The target is a DUF2007 domain-containing protein from a Rikenellaceae bacterium, and the binder is a nanobody. In this document, every structure and every binding effect is inferred by computation; none has been observed at the bench.

The site poses a mixed chemical problem. Part of it is small and plain: Ala65, Ala66 and Ser69 on a helix, beside a strand running from Ile12 through Ala13, Leu14 and Ala15 to Arg16. Around this lie charges: Arg70, Arg73 and Lys77 are basic, while Glu57, Glu63 and Asp74 are acidic. A binder must cover the small residues closely and answer the charges with opposite ones.

Target sequence: MKDTKMDSTSLIALARFDRAEQLAVARSILDNANIDSVVRNEYTATILPLGDNFAAELMVREEDAARASRLLRDFIKGI

Starting nanobody: QVQLQESGGGSVQAGGSLRLSCVASGSISGIIEMDWYRQAPGKQRELVAGIASTGEIVYGDFVKGRFTISRDNAKNTVYLQMDSLKPEDTAVYYCAAESIGSGNYLDDYWGHGTQVTVSS

The predicted pose of the binder on its target:
Amino acid sequence: MKDTKMDSTSLIALARFDRAEQLAVARSILDNANIDSVVRNEYTATILPLGDNFAAELMVREEDAARASRLLRDFIKGI
Amino acid sequence: QVQLQESGGGSVQAGGSLRLSCVASGSISGIIEMDWYRQAPGKQRELVAGIASTGEIVYGDFVKGRFTISRDNAKNTVYLQMDSLKPEDTAVYYCAAESIGSGNYLDDYWGHGTQVTVSS
């Protein structure tokens, strides 16, 4: 329980965000609850039309996934 | 593909008790959380209680010790013991599950709900 490093093999994707400001709010909610998160981009510009498209996955440890999901459920459904 | 079936709802007088059950079936190995939500007419759905696969439990603020969530892993069943019921507890109670699916994405599953009616 004292290891604070993220283990990439244990990460669960909570949600995908199309806007950076929404991702930032979600991460702030998790930070306030002391839940570590990392961001993973799933798609690159080579697949999508040119533009300022944003696509990122918000990842948490498997052990935190249930709590993180509860905290974010209303925010994610609202966007 | 998770199926959730609620049971145990019904009508009871204020001060009474009910026990709700939710049985999970299908591809249940990925379930990381099971929850109870409720929704009264004209109101937003709200969390009643949740139990994670880790054993962590959460309750909504309005519960104030009146309800208890528990789990029987052998039966893939989550229970909500509801004591000291009040008329304001009248609502449809929904079982929900969060499950890790393909590619390590979380999926949400919901039951059809069971009516709880508390009369004065």
């Amino acid at each position: 329980m004292k290891d604070t490093k993220m283990d990439s093999t244990s990460l669960i994707a909570l949600a995908r965000f199309d806007r950076a400001e929404q991702l930032a709010v979600a991460r702030s909610i998790l930070d306030n609850a002391n839940i570590d998160s990392v961001v993973r981009n799933e798609y690159t510009a080579t697949i999508l039309p040119l533009g300022d498209n944003f696509a990122a996955e918000l990842m948490v440890r498997e052990e935190d996934a249930a709590r993180a999901s509860r905290l974010l459920r209303d925010f994610i459904k609202g966007i | 593909q998770v199926q959730l079936q609620e049971s145990g709802g019904g009508s009871v007088q204020a001060g009474g008790s009910l026990r709700l059950s939710c049985v999970a079936s299908g591809s249940i190995s990925g379930i990381i959380e099971m929850d109870w939500y409720r929704q009264a007419p004209g109101k937003q759905r709200e969390l009643v209680a949740g139990i994670a696969s880790t054993g962590e439990i959460v309750y909504g603020d309005f519960v104030k010790g009146r309800f208890t969530i528990s789990r029987d892993n052998a039966k893939n069943t989550v229970y909500l013991q509801m004591d000291s019921l009040k008329p304001e507890d009248t609502a449809v109670y929904y079982c929900a599950a969060e499950s890790i699916g393909s590619g390590n994405y979380l999926d949400d599953y919901w039951g059809h709900g069971t009516q709880v009616t508390v009369s004065s």

Residues are numbered sequentially along each chain. The starting design, the first baseline, has no reliably predicted placement on the target, so its contacts cannot be listed.

### Mutant 1: I32R + I100F

The substitutions put a long, positive arginine in CDR1 and an aromatic ring in CDR3, both in place of isoleucine. What the two isoleucines touch is unknown. The mutant is inferior by the score, a predicted loss, and the baseline stays. Its placement is also unreliable, so the contacts offer no explanation.

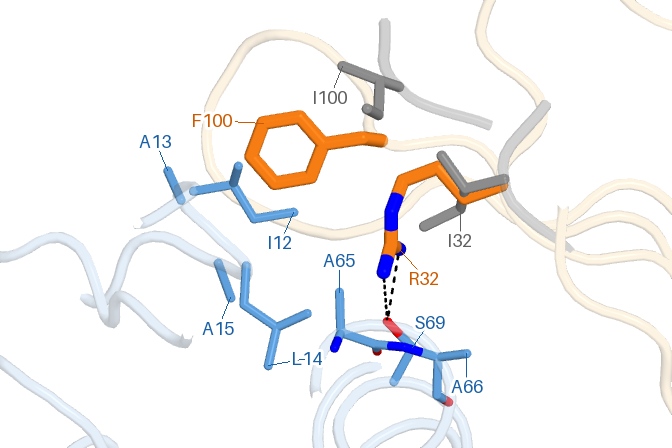
I32R and I100F near the target's Ala13, Leu14, Ala65 and Ala66, with the old side chains gray, the new ones orange and the target's residues blue. Each close-up shows one of several predicted models, with close polar atoms joined by dashes; the text goes by what most predictions agree on, which may be fewer bonds.

### Mutant 2: T54N + L106Q

Thr54 in CDR2 becomes a larger polar residue, and Leu106 in CDR3 exchanges a greasy side chain for a polar amide. Neither has a dependable contact beforehand. By the score this mutant, too, is inferior to the baseline, which is kept. No trustworthy pose emerges, and the cause stays open.

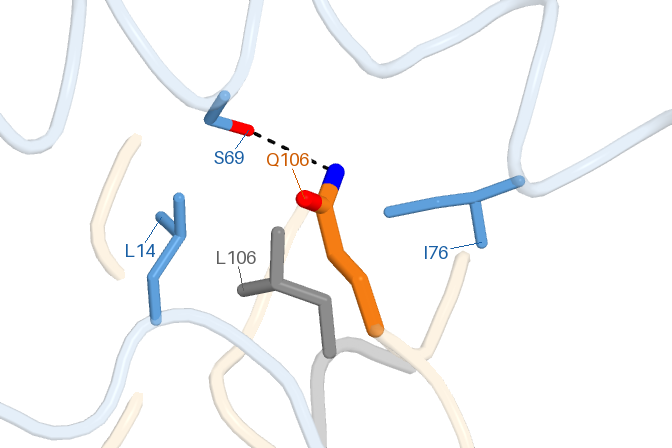
L106Q near the target's Leu14, Ser69 and Ile76.

### Mutant 3: E33A

A single substitution in CDR1 removes the negative charge and most of the bulk of Glu33, whose contacts are unknown. The mutant is superior by the score, a predicted gain, and becomes the baseline. Ala33 now lightly touches the target's Ala66 and Arg70. A small, uncharged side chain probably sits more easily beside Ala66.

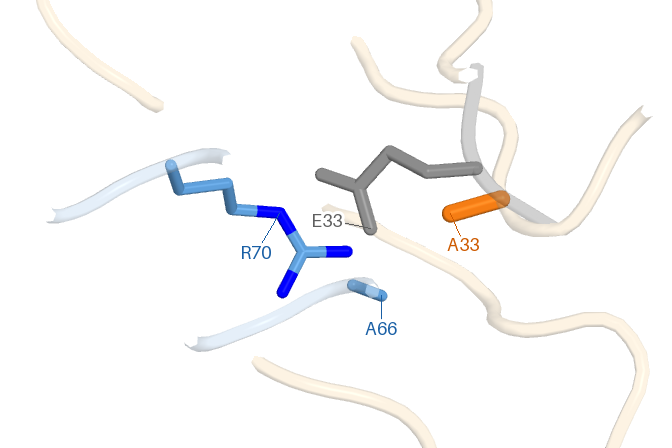
E33A beside the target's Ala66 and Arg70.

### Mutant 4: I32A + D108Y

With E33A in place, the baseline has contacts to read. Ile32 in CDR1 rests against Ala65, and Asp108 in CDR3 lies along Arg73 and forms a salt bridge with it. The substitutions shorten the first and replace the second's charge with an aromatic ring. The result is far inferior by the score, and the baseline holds. The confident pose disappears. Losing the negative partner of Arg73 is a likely contributor, but the pair cannot be separated.

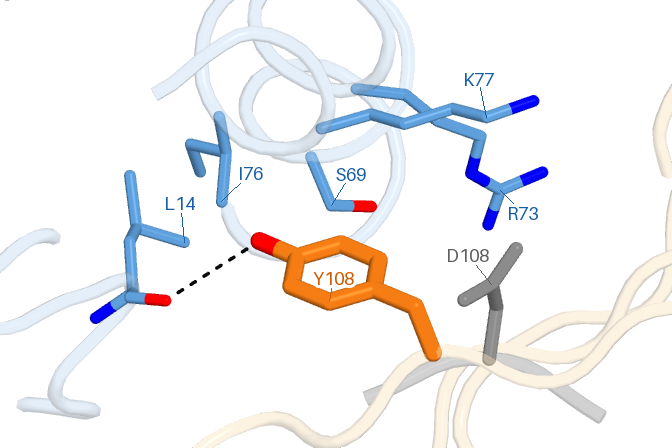
D108Y near the target's Arg73, Ser69 and Lys77.

### Mutant 5: D35R + Y105W

Asp35 in CDR1 forms a salt bridge with Arg70. Tyr105 in CDR3 lies over the strand from Ala13 to Arg16 and against Glu57, to which it also hydrogen-bonds. Here the acid becomes a base and the phenol a larger indole. A large predicted loss follows, leaving the baseline unchanged and no dependable pose. Arginine at 35 would probably repel Arg70; tryptophan's share is unknown.

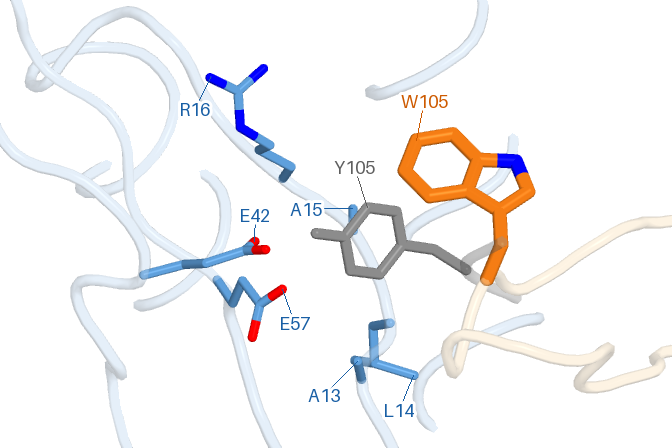
Y105W near the target's Ala13, Ala15, Arg16 and Glu57.

### Mutant 6: E98N + L106A

Both substitutions fall in CDR3. Glu98 forms a salt bridge with Arg73; Leu106 covers Leu14 and Ser69 while its backbone hydrogen-bonds to the backbone of Ala13. The mutant is superior by the score, and both changes join the baseline. Asn98 now hydrogen-bonds to Ser69, and Ala106 keeps the backbone bond but not the side-chain cover. Tyr105 loses Leu14 and Arg16. Elsewhere, Asp35 gains a salt bridge with Arg73, Tyr37 settles against Arg73, and Arg45 pairs with Asp74. These new charge pairings may compensate for the loss of Glu98, though neither substitution can claim the gain alone.

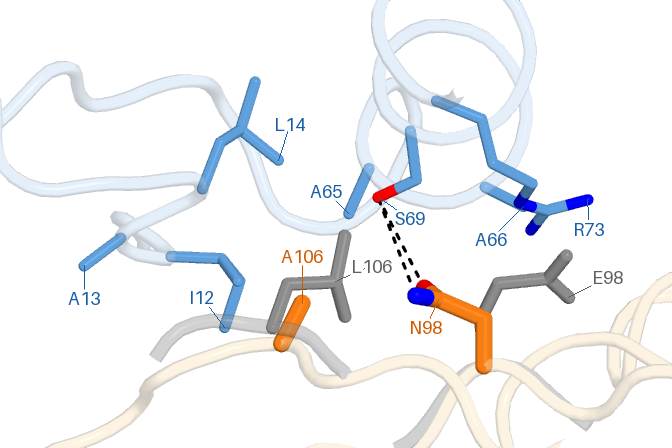
E98N and L106A near the target's Ala13, Leu14, Ser69 and Arg73.

### Mutant 7: Y105P + D108Y

Tyr105 now covers Ala13, Ala15 and Glu57 and keeps its hydrogen bond to Glu57; Asp108 still pairs with Arg73. Proline shortens the first side chain and stiffens the backbone, while tyrosine removes the second's charge. By the score the mutant is far inferior, and the baseline remains. The reliable pose is gone, perhaps partly because Arg73 loses an acidic partner.

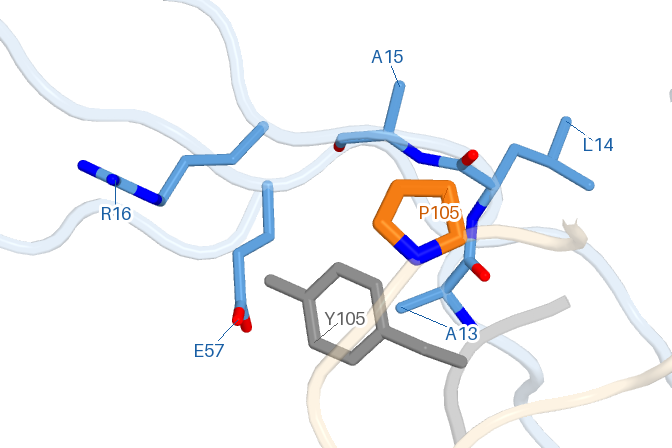
Y105P near the target's Ala13, Ala15 and Glu57.

### Mutant 8: D35N + Y105T

Asp35 lies against Arg70 and bridges both Arg70 and Arg73. Asparagine is similar in size but neutral. At 105, threonine replaces the tyrosine that covers Ala13, Ala15 and Glu57. The predicted loss is large and the baseline stands. No confident placement survives. Asparagine cannot offer the two arginines a full negative charge, a plausible part of the cause.

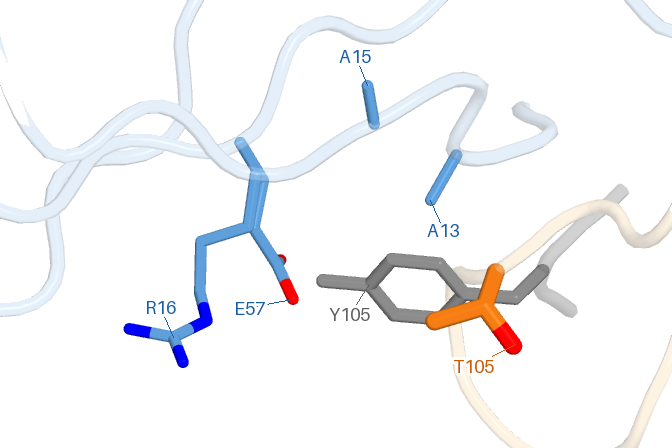
Y105T near the target's Ala13, Ala15 and Glu57.

### Mutant 9: A33G + G50R

Ala33 makes slight contact with Ala66 and Arg70, and Gly50 in CDR2 only brushes Arg70. The first loses its methyl group; the second gains a long, positive side chain. This mutant ranks far below the baseline by the score and is set aside, its pose no longer dependable. Arginine at 50 probably brings like charge, and bulk, towards Arg70.

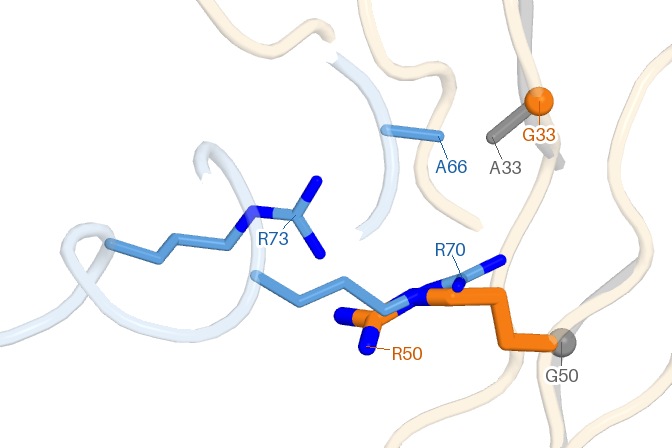
A33G and G50R near the target's Ala66, Arg70 and Arg73.

### Mutant 10: N98R + Y105R

Two arginines enter CDR3, replacing Asn98, which hydrogen-bonds to Ser69, and Tyr105, which covers Ala13, Ala15 and Glu57. The mutant is far inferior by the score, so the baseline is retained. Yet the contacts look rich: Arg98 lies on Leu14 and Ser69 and hydrogen-bonds to Ser69 and the backbone of Leu14, while Arg105 forms a salt bridge with Glu57. Ala33 also gains contact with Ala66, though Asp108 loses its packing against Arg73. This list does not explain so large a predicted loss.

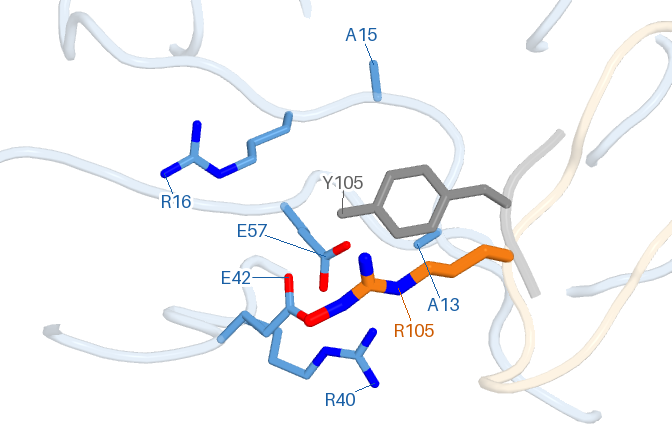
Y105R near the target's Ala15, Arg16 and Glu57.

### Mutant 11: A52K + N104D

Ala52 in CDR2 makes marginal contact with Ala66 and Arg70. Asn104 in CDR3 bonds backbone to backbone with Ala13. Lysine adds length and positive charge; aspartate adds a negative one. The mutant is inferior by the score, and the baseline does not move. The binder adopts a different pose, where Lys52 pairs with Glu57 but sits near the like-charged Arg40, and Asp104 pairs with Arg27 and bonds through its backbone to that of Val39. New salt bridges do not make this alternative site score better.

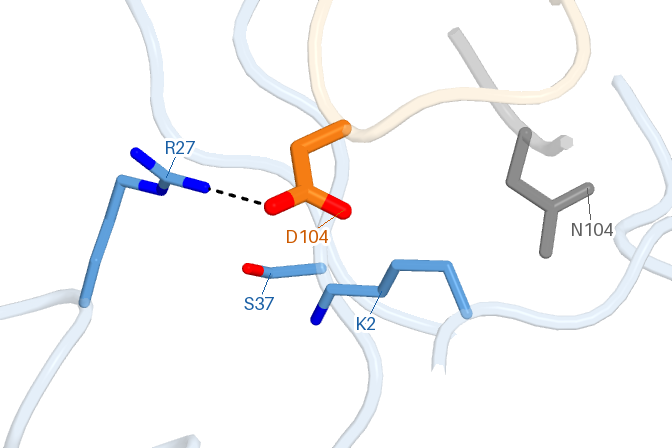
N104D near the target's Arg27, Lys2 and Ser37.

### Mutant 12: M34V + Y105I

Met34 in CDR1 has no lasting target contact. Tyr105 still covers Ala13, Ala15 and Glu57 and hydrogen-bonds to Glu57; isoleucine removes its ring and hydroxyl. By the score the mutant is superior, and both substitutions enter the baseline. Ile105 rests on Ala15 and Glu57. Ala33 gains Ala66, Ala106 gains Leu14, and Asn98 trades its hydrogen bond for packing on Ser69, while Asn104 loses its backbone bond to Ala13. A compact greasy side chain may suit Ala15 well, although Val34 could also contribute.

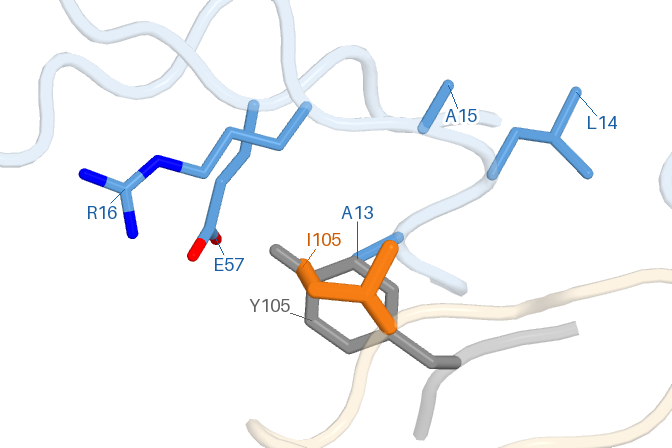
Y105I near the target's Ala13, Ala15 and Glu57.

### Mutant 13: I105A

This single substitution trims Ile105, which lies against Ala15 and Glu57, to a methyl group. The predicted loss is large, and isoleucine stays in the baseline. Ala105 only skims Ala13. Asn104 regains its backbone bond with Ala13, but Ile32 loses its contact with Ala66. Alanine probably has too little greasy surface to cover this spot.

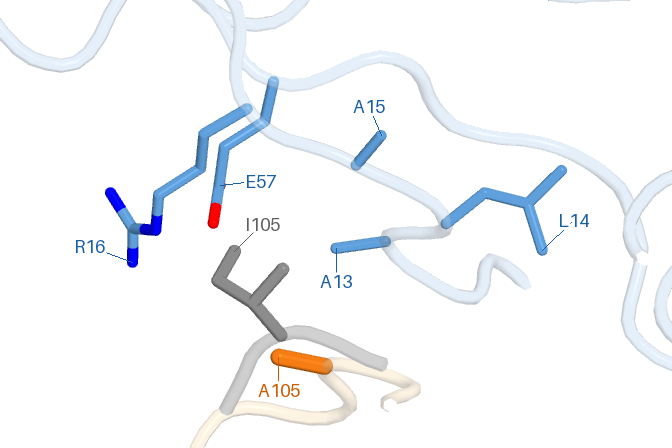
I105A near the target's Ala13, Ala15 and Glu57.

### Mutant 14: S99A + D107E

Both positions are in CDR3. Ser99 has no steady contact with the target, and Asp107 only grazes Lys77. One substitution removes a hydroxyl; the other lengthens an acid while keeping its charge. The mutant is superior by the score and becomes the baseline. Neither new side chain makes a steady contact, so the interface does not explain the predicted gain.

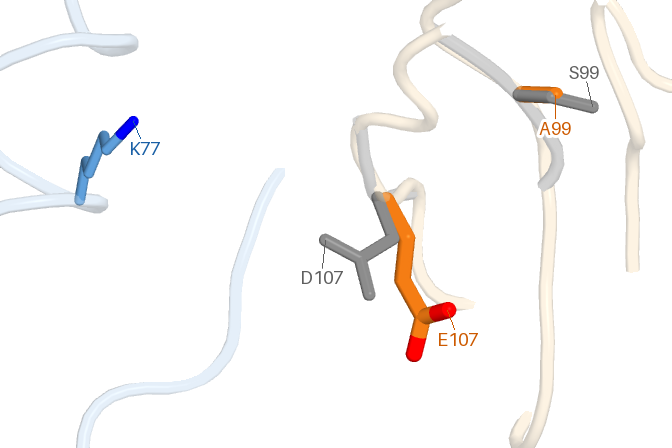
S99A and D107E, with the target's Lys77.

### Mutant 15: G50S + N104D

Gly50 brushes Arg70, and Asn104 now makes only marginal contact with Ala13. Serine adds a small polar side chain, and aspartate a charge. By the score the mutant falls far below the baseline, which is kept. Ser50 hydrogen-bonds to Arg73, but Asp104 has no steady contact, the pose shifts, and Asp35 loses its salt bridge with Arg70. That lost charge pairing probably outweighs the new hydrogen bond.

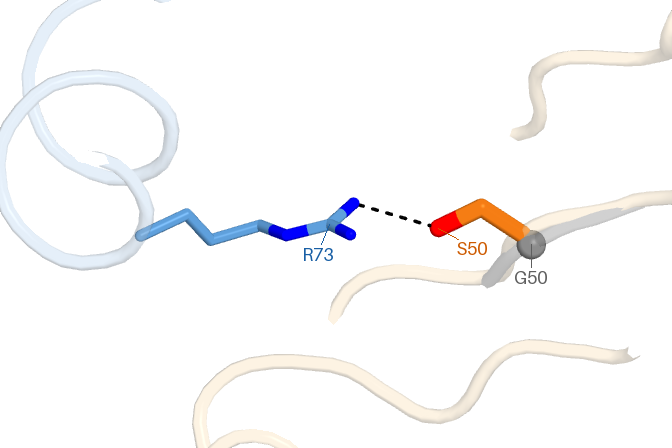
G50S near the target's Arg73.

### Mutant 16: G50A + D108T

At position 50, only a methyl group is added beside Arg70. At 108, threonine replaces the aspartate that packs against Arg73 and forms a salt bridge with it. The mutant is far inferior by the score; the baseline persists, and the pose becomes unreliable. Threonine is polar but uncharged, so losing the pairing with Arg73 is a reasonable suspect.

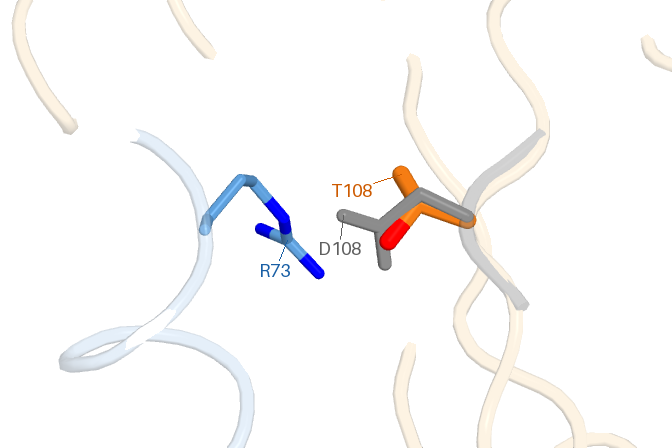
D108T near the target's Arg73.

### Mutant 17: I100N + D108L

Ile100 in CDR3 lightly touches Ile12, and Asp108 pairs with Arg73. Asparagine makes the first position polar; leucine makes the second greasy. Again the baseline is kept, as the predicted loss is large and no dependable pose remains. Leucine cannot balance the charge of Arg73, which may account for part of the result.

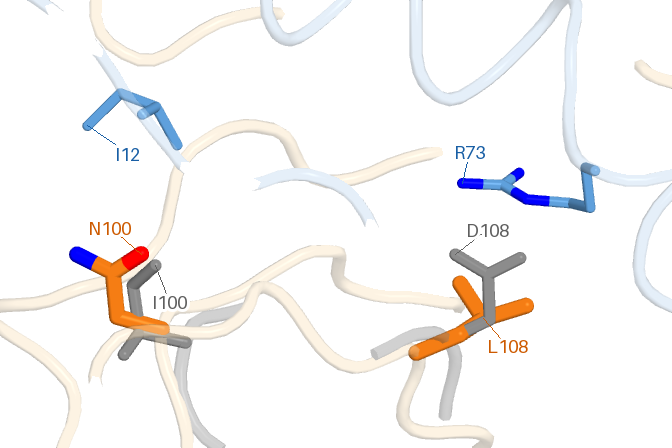
I100N and D108L near the target's Ile12 and Arg73.

### Mutant 18: D35R + I51L

Asp35 packs against Arg70 and bridges Arg70 and Arg73, while Ile51 in CDR2 scarcely meets Arg70. The first substitution reverses a charge; the second only reshapes a greasy side chain. The mutant is far inferior by the score, and its placement cannot be trusted. Repulsion between Arg35 and the two target arginines is the likelier cause, though the pair is not separated.

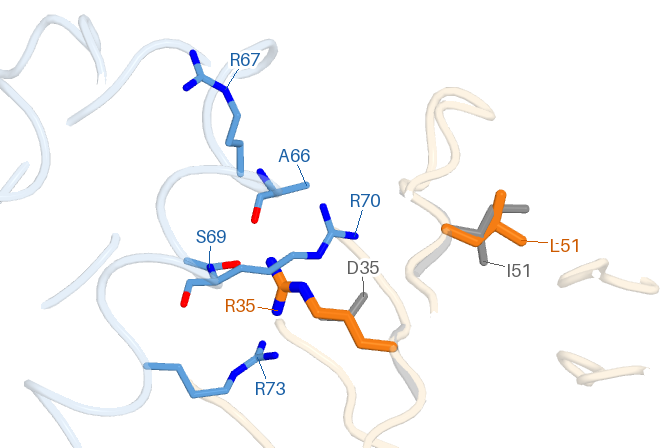
D35R and I51L near the target's Arg70 and Arg73.

### What this target wants from a binder

The overall best is mutant 14, which carries E33A, M34V, E98N, S99A, Y105I, L106A and D107E. It is far superior to the starting design by the score, and its predicted interface is confident.

Final nanobody: QVQLQESGGGSVQAGGSLRLSCVASGSISGIIAVDWYRQAPGKQRELVAGIASTGEIVYGDFVKGRFTISRDNAKNTVYLQMDSLKPEDTAVYYCAANAIGSGNIAEDYWGHGTQVTVSS

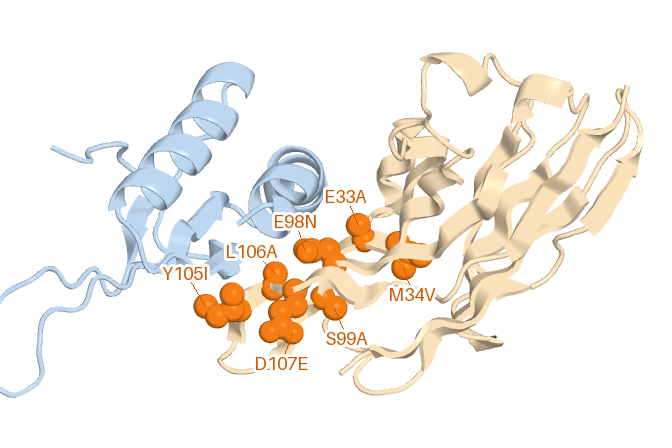
The whole final complex, with the target pale blue, the binder pale orange and the side chains that differ from the start as orange spheres.

The predictions favor acids facing the basic patch. Asp35 bridges Arg70 and Arg73, and Asp108 bridges Arg73. Every mutant that replaces either one does far worse, whether the newcomer is basic, neutral, aromatic or greasy, though always alongside a second substitution. Tyr37 and Trp110 also lie against Arg73, and Arg45 answers Asp74.

Against the small helix residues, the predictions favor modest, uncharged side chains: Ala33 on Ala66, a gain seen in isolation, and Ile32 across Ala65 and Ala66. Near the strand, position 105 wants a compact greasy residue. Isoleucine clearly outscores alanine there, while tryptophan, proline, threonine and arginine all appear in losing pairs. Asn98 and Ala106 arrive together, so their separate merits are unknown.

Things to avoid are positive charge facing Arg70 and Arg73 and, more tentatively, any side chain at Gly50, since arginine, serine and alanine there all belong to losing pairs. Finally, a longer list of contacts is no guarantee: the double-arginine mutant makes several new ones and still has a large predicted loss.